Substitutions in a minibinder against a LUD domain-containing protein

The target is a LUD domain-containing protein from Flavobacteriia, possibly a single domain of it: MWKKIKQILGAPPDSSGKEDEDLEFVTFTKKDPIDVQFTKNFISGGGMFFYSENEQTVLQHLNDIMINENAEEVVCFDKELESLLNRLNIKHSKRYNQNSDFAFIKCEYLVAYDGSIMLSSHKTNGRKQEEMPGNIIVYATPKQFVANVSEALTKLKYAKKDDIPTNISSIRGKNMHDLQVSSNHKNIYLILAEEIK

The starting design is an 87-residue minibinder: MSEKKIAERIREIFEILKKLFKKVAESKDPEEIMRLLLKIFSYLTQLSNLIKFLTDEKFKDFKKEFEKELEKFAEIFEEMLDDALEQ

Computed backbone of the complex, before any changes:
Amino acid sequence: MWKKIKQILGAPPDSSGKEDEDLEFVTFTKKDPIDVQFTKNFISGGGMFFYSENEQTVLQHLNDIMINENAEEVVCFDKELESLLNRLNIKHSKRYNQNSDFAFIKCEYLVAYDGSIMLSSHKTNGRKQEEMPGNIIVYATPKQFVANVSEALTKLKYAKKDDIPTNISSIRGKNMHDLQVSSNHKNIYLILAEEIK
Amino acid sequence: MSEKKIAERIREIFEILKKLFKKVAESKDPEEIMRLLLKIFSYLTQLSNLIKFLTDEKFKDFKKEFEKELEKFAEIFEEMLDDALEQ
Repeated sequence: MWKKIKQILGAPPDSSGKEDEDLEFVTFTKKDPIDVQFTKNFISGGGMFFYSENEQTVLQHLNDIMINENAEEVVCFDKELESLLNRLNIKHSKRYNQNSDFAFIKCEYLVAYDGSIMLSSHKTNGRKQEEMPGNIIVYATPKQFVANVSEALTKLKYAKKDDIPTNISSIRGKNMHDLQVSSNHKNIYLILAEEIK
Repeated sequence: MSEKKIAERIREIFEILKKLFKKVAESKDPEEIMRLLLKIFSYLTQLSNLIKFLTDEKFKDFKKEFEKELEKFAEIFEEMLDDALEQ
């Protein structure tokens, strides 16, 4: 739930017998809407969540991420996202290089059950998870929430029946309590943006 | 951004969060409550991120004081979240 925020701030978890809760789980309540369920699980899993009601707030969050992380250059394949980078005068390229520790991408779905973000070759320009930078800024909208992986895959197959992506994967945040050796655990900065009118 | 400006931003966000908590408690519109909850999640993330960049020893007491306040808000927010979503 809020364990990640408390851990980042250096507060200990509640002592005496509470550490069993860190192993889980995932007992979410069924009354949570999927957007709340995703957000709780994403943050609890170590993801960084930013909500934007308009484009100016998207630009503010993107700029803050770059400044606070001392990031200089971003890998980006999407023309709409490149437009945002250009408006902030952020250096970017379509090629992964050793000087680019950040990617700025869209995703397929935001999976509420486990707080993961589904990617495909359409969003990564054909790169696999292990080829992606360790720091990923994701641009998404509320229409991309799904309850679980099965729903996400079903929707993806029907939405893309003429051009089914070949490399479908998930990324998850890094949790300080997890021993991280997996390439699918990333530093994720999710910018959830309401559609601009 | 200097660490002094980071600390000022942290105080600003804390005041914004107080106002958002009040609006959630007063709202009876489920769509408004949802947007407010997402804003609160976003500001809590921003606070967590900003705090990790306060490394200078002169901010040690500020950081300790702020961590206590944030813990109180996190507990209140969990209760508000459960109450707001039951409606």

All structures and effects on binding described here come from computation, not from measurement.

The site combines a largely aromatic target strand, M48 through Y51, with a helix bearing V36, T39, K40 and I43. The binder's second helix lies across both. Its M34, L38 and F41 supply hydrophobic contacts, its S42 and T45 hydrogen-bond to the strand's backbone, and its K39 forms a salt bridge with target E53. From the binder's third helix, L70, L81 and L85 reach target I5, V36 and D32, respectively.

The first candidate, T45S, is predicted to improve binding over the starting design. In the second helix, threonine rests against target M48 and F49 and hydrogen-bonds to the F49 backbone. Serine keeps both interactions with F49, but the binder repositions, and this residue now meets target I43 instead of M48. Removing the methyl group may let the hydroxyl sit more comfortably beside the strand. This candidate becomes the running best.

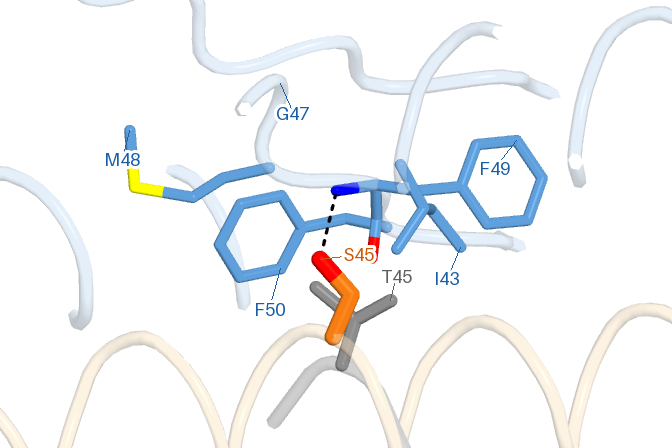
T45S beside target I43, M48 and F49, with the old side chain in gray, the new one in orange and target residues in blue. The close-ups each come from a single predicted structure, whose polar contacts are dashed; only those that persist from model to model count as bonds in the text.

With F77N, in the third helix, predicted affinity stays about level. The phenylalanine has no consistent partner on the target, whereas asparagine meets target W2. As the binder moves, its A74 also reaches W2 and its E71 forms a salt bridge with target K6, but its F41 loses target I43. These gains and losses may offset each other, and the running best keeps F77.

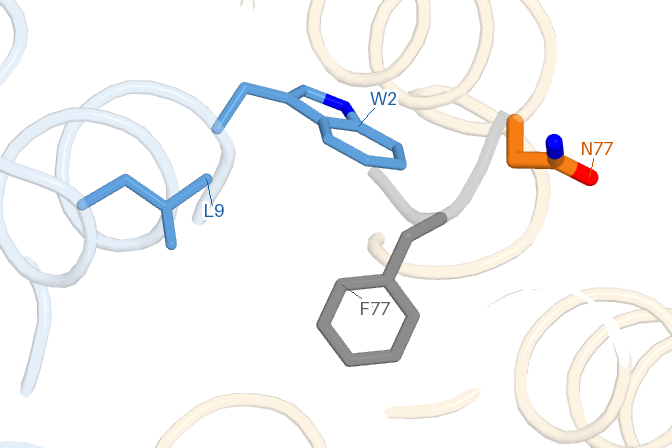
F77N with target W2 and L9.

The next substitution, E78Y, is expected to reduce affinity sharply. The glutamate, also in the third helix, makes no lasting contact with the target, and the tyrosine variant cannot be placed reliably, so contacts do not explain the result. A position without a visible partner is evidently not always free to change. The substitution is dropped.

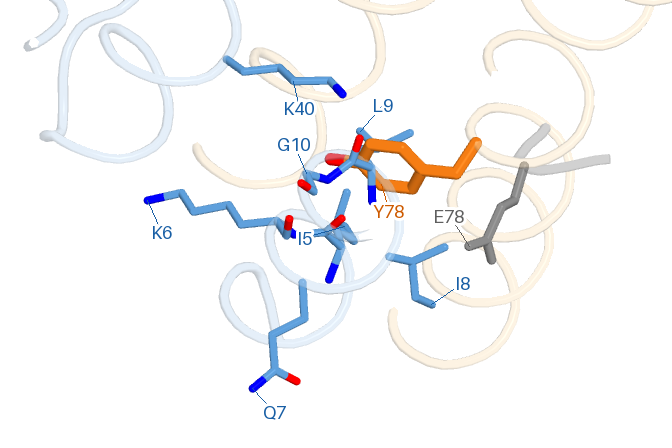
E78Y, overlaid on the earlier design's pose, near target I5, I8, L9 and K40.

One helical turn along, D82Y is predicted to impair binding severely. The aspartate has no regular target contact, and the variant's placement is too uncertain to interpret. Exchanging a small acid for a large ring alters both charge and shape, but which matters here is unknown. D82 stays.

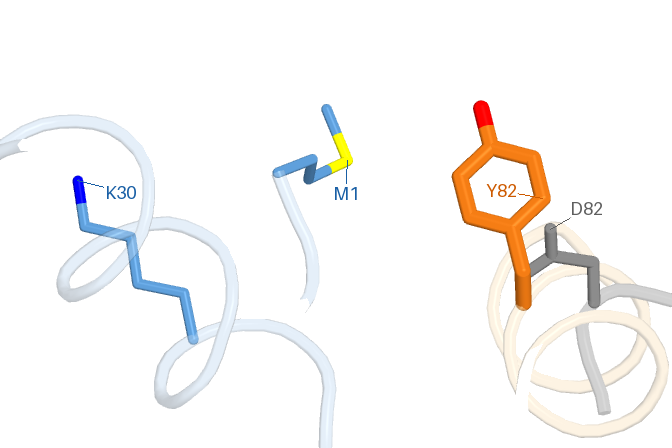
D82Y with target M1 and K30.

With F53K, in the second helix, predicted affinity rises. Phenylalanine only grazes target N68 and E69, polar residues with little to offer a hydrophobic ring. In the adjusted complex, lysine lies against N68 and forms a salt bridge with E69. The likely benefit is a flexible, positively charged side chain placed opposite an acid. The running best is now T45S/F53K.

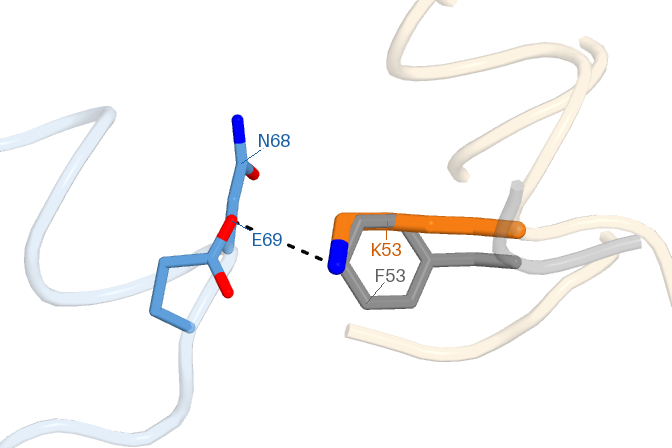
F53K beside target N68 and E69.

Predicted affinity falls steeply with L38I. Leucine, in the second helix, leans on target Y51 in the running best, while isoleucine meets target D35, V36 and F49 instead. The binder shifts, so that its F41 loses target V36 and F49, and its S45 loses the hydrogen bond to the strand. A new salt bridge from binder R9 to target D64 does not compensate. Isoleucine is the same size as leucine but branches nearer the backbone, which may be enough to unsettle the center of the interface. L38 is retained.

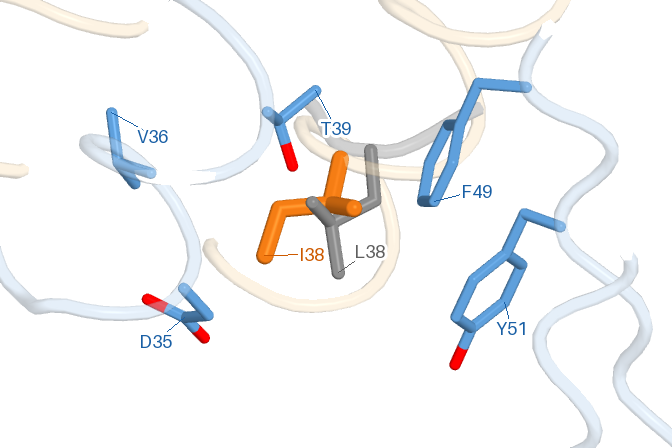
L38I among target D35, V36, F49 and Y51.

In the third helix, L81F is expected to reduce affinity. Leucine sits against target V36, whereas phenylalanine merely brushes target K40, and binder L85 loses target P33 as the complex rearranges. Both side chains are hydrophobic, so the larger, flatter shape is the probable difficulty. The running best is unchanged.

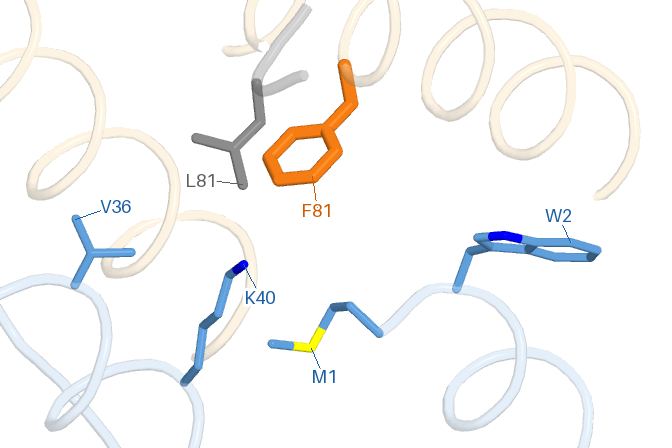
L81F with target W2, V36 and K40.

A74V leaves predicted affinity essentially where it is. Alanine in the third helix touches target W2, but the binder settles differently with valine, which has no persistent partner. That contact seems to contribute little, and the extra hydrophobic bulk finds nothing to cover. The substitution is not carried forward.

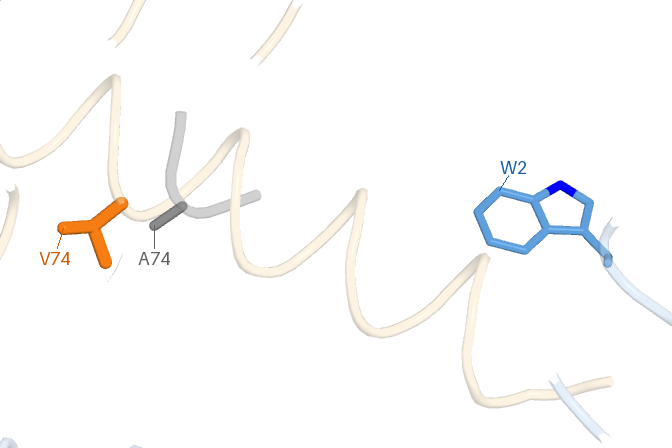
A74V near target W2.

Back in the second helix, R35M is predicted to have little effect on binding. Arginine and methionine both lie against target Y51, despite some movement of the binder. This suggests that the ring uses the long nonpolar stretch that the two side chains share, with little need for the positive charge. R35 remains.

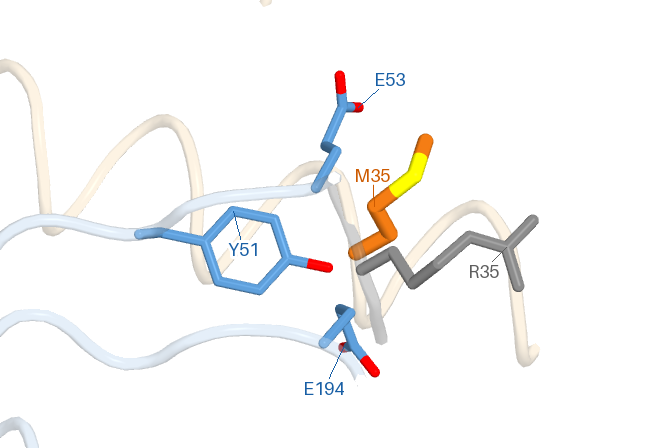
R35M with target Y51, E53 and E194.

E78Y is now tried on the T45S/F53K background, and predicted affinity drops greatly. Here glutamate contacts target W2, while tyrosine reaches target K4, I5, I8 and K40, and binder R9 gains a salt bridge with target D64. However, the displaced binder gives up the contacts of its M34 with target V36 and of its F41 with target V36 and F49. As with L38I, new contacts appear to come at the expense of the hydrophobic center. The candidate is set aside.

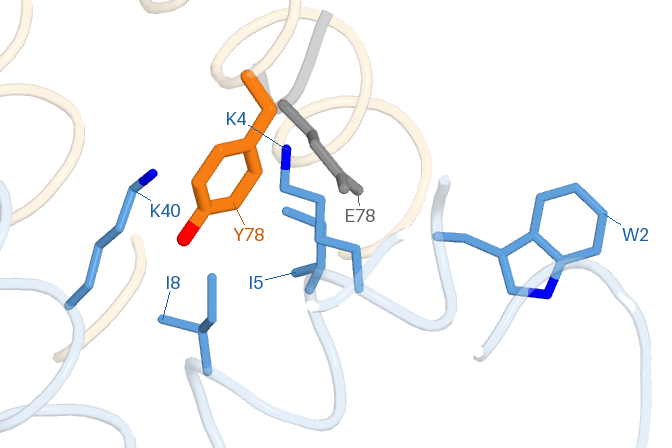
E78Y among target W2, K4, I5, I8 and K40.

The L81D candidate is predicted to impair binding. Aspartate loses leucine's contact with target V36 and finds no stable replacement, and binder L85 again parts from target P33 as the binder moves. A short, charged side chain is poorly suited to covering a valine. Taken with L81F, this suggests that both shape and nonpolar character matter here, and leucine stays.

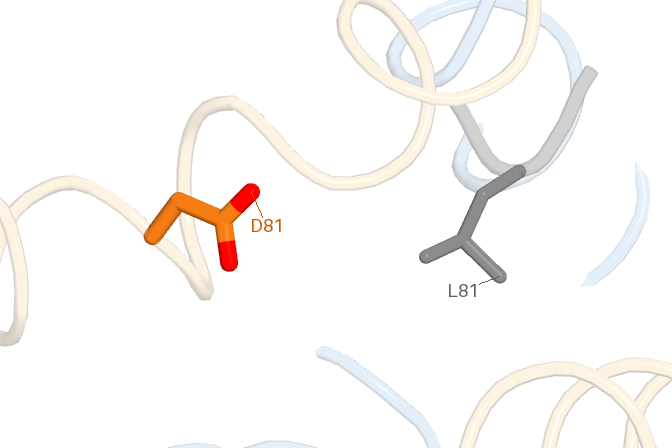
L81D, with the old binder overlaid on the new pose and no target residue near enough to be drawn.

At the binder's N-terminus, M1P is expected to enhance affinity. Methionine in this loop only skims target I67, N68 and N70. With proline the binder adjusts, and the ring rests against I67 and N68. Its compact, rigid shape may give a better-defined contact than a flexible methionine at the end of a chain. The running best becomes M1P/T45S/F53K.

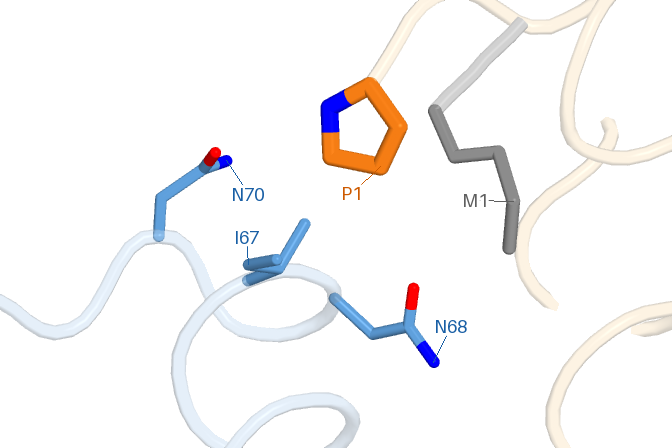
M1P beside target I67, N68 and N70.

Near the other end of the binder, L85Y brings no appreciable change in predicted affinity. Leucine and tyrosine both cover target P33 and V36. This third-helix position apparently has room for a ring, but the ring and its hydroxyl gain no new partner, and the running best keeps leucine.

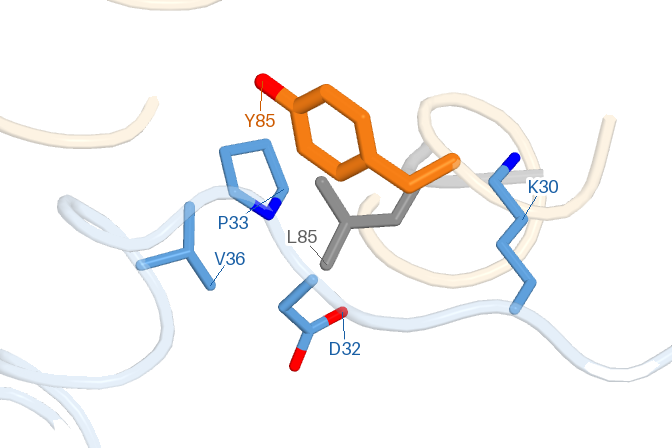
L85Y with target D32, P33 and V36.

With L81Y, predicted affinity falls. Leucine at this stage contacts target V36 and K40. Tyrosine keeps V36 and hydrogen-bonds to target D32, but loses K40. The accompanying movement also separates binder P1 from target I67, binder R35 from target Y51 and binder L85 from target V36. Phenylalanine, aspartate and tyrosine here each cost L85 a contact, so leucine may help seat this end of the helix. It is kept.

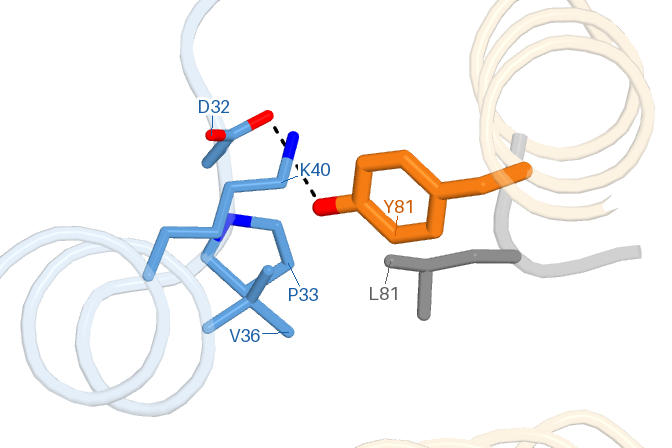
L81Y among target D32, P33, V36 and K40.

K72A, in the third helix, is expected to reduce affinity. Neither lysine nor alanine consistently touches the target, and the only contact lost is a distant one, between binder R35 and target Y51. The contacts offer no clear explanation, although the lysine might matter for the binder's own structure or charge. K72 is retained.

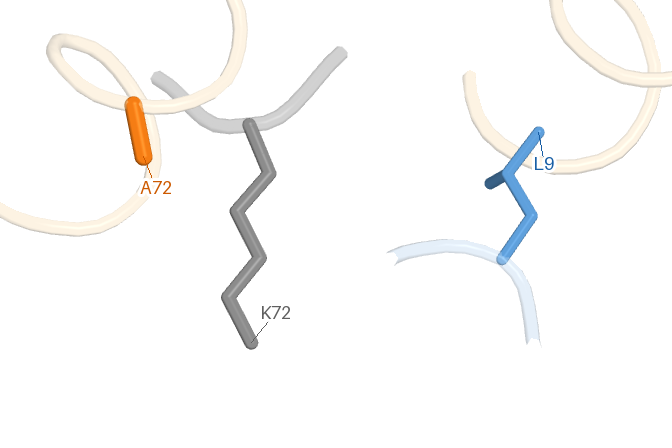
K72A with target L9.

Predicted affinity holds roughly steady with D83E. Aspartate in the third helix has no regular target partner, while the longer glutamate reaches target W2, as do binder V24 and A25 in the altered arrangement. Binder R35 meanwhile loses target Y51. As with F77N, added contact around W2 brings no net predicted benefit, and the substitution is left out.

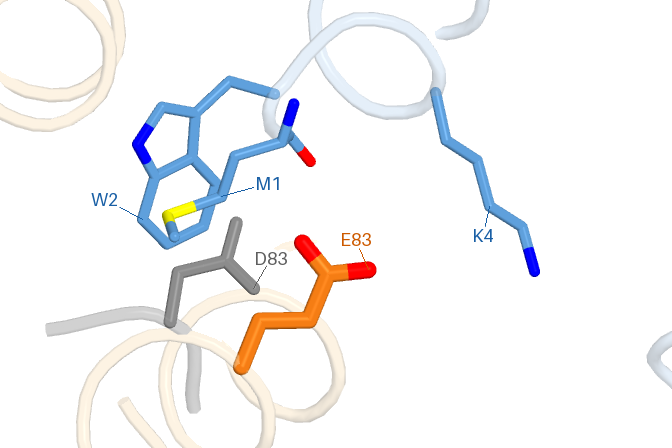
D83E near target M1, W2 and K4.

In the second helix, N49W is predicted to improve binding. Asparagine touches only target M48. Tryptophan keeps that contact, extends to target F50, I65, N68, E69 and Y189, and hydrogen-bonds to E69. Binder L50 also gains target N68, and binder A74 gains target I5. The indole probably suits this spot because its broad face can cover nonpolar surface between the target's strands and helix, while its NH can donate a hydrogen bond. The substitution joins the running best.

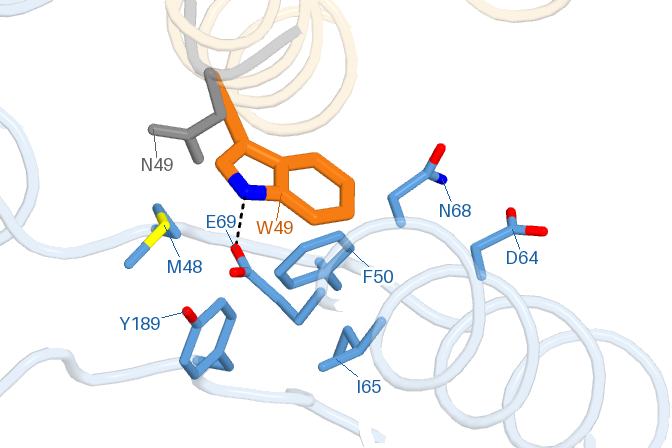
N49W, with the old binder overlaid on the new pose, among target M48, F50, I65, N68, E69 and Y189.

The best design overall is M1P/T45S/N49W/F53K, with a confidently modelled interface and a predicted affinity far above that of the starting design. Its sequence is: PSEKKIAERIREIFEILKKLFKKVAESKDPEEIMRLLLKIFSYLSQLSWLIKKLTDEKFKDFKKEFEKELEKFAEIFEEMLDDALEQ

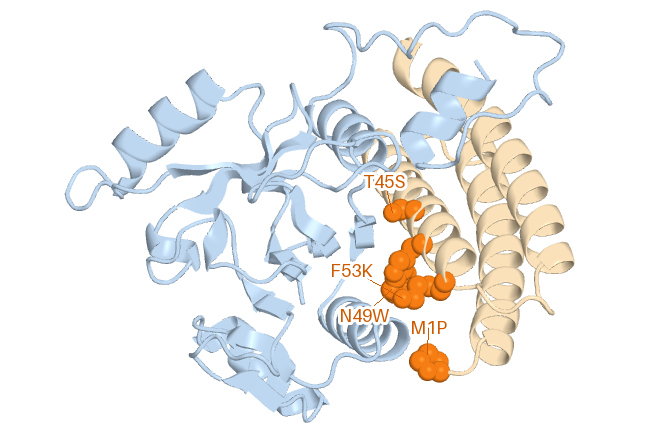
The final complex, with the target in pale blue, the binder in pale orange and the side chains that differ from the start as orange spheres.

For this target, the predictions favor a binder whose second helix carries the interface. Hydrophobic M34, L38 and F41 cover the surface around target V36, F49 and Y51, with leucine strongly preferred to isoleucine at 38. Small hydroxyl side chains at binder 42 and 45 hydrogen-bond to the strand's backbone. Tryptophan at binder 49 spans the patch around target M48, F50, I65 and Y189, while lysines at binder 39 and 53 pair with target E53 and E69. At the margins, the predictions favor proline at binder 1, leucine at 81 and either leucine or tyrosine at 85.

They disfavor tyrosine in place of the binder's acids at 78 and 82, an aromatic ring or aspartate at 81, and alanine in place of K72. Extra contact with target W2 offers little. Above all, new contacts are not expected to pay for pulling binder F41 away from target V36 and F49.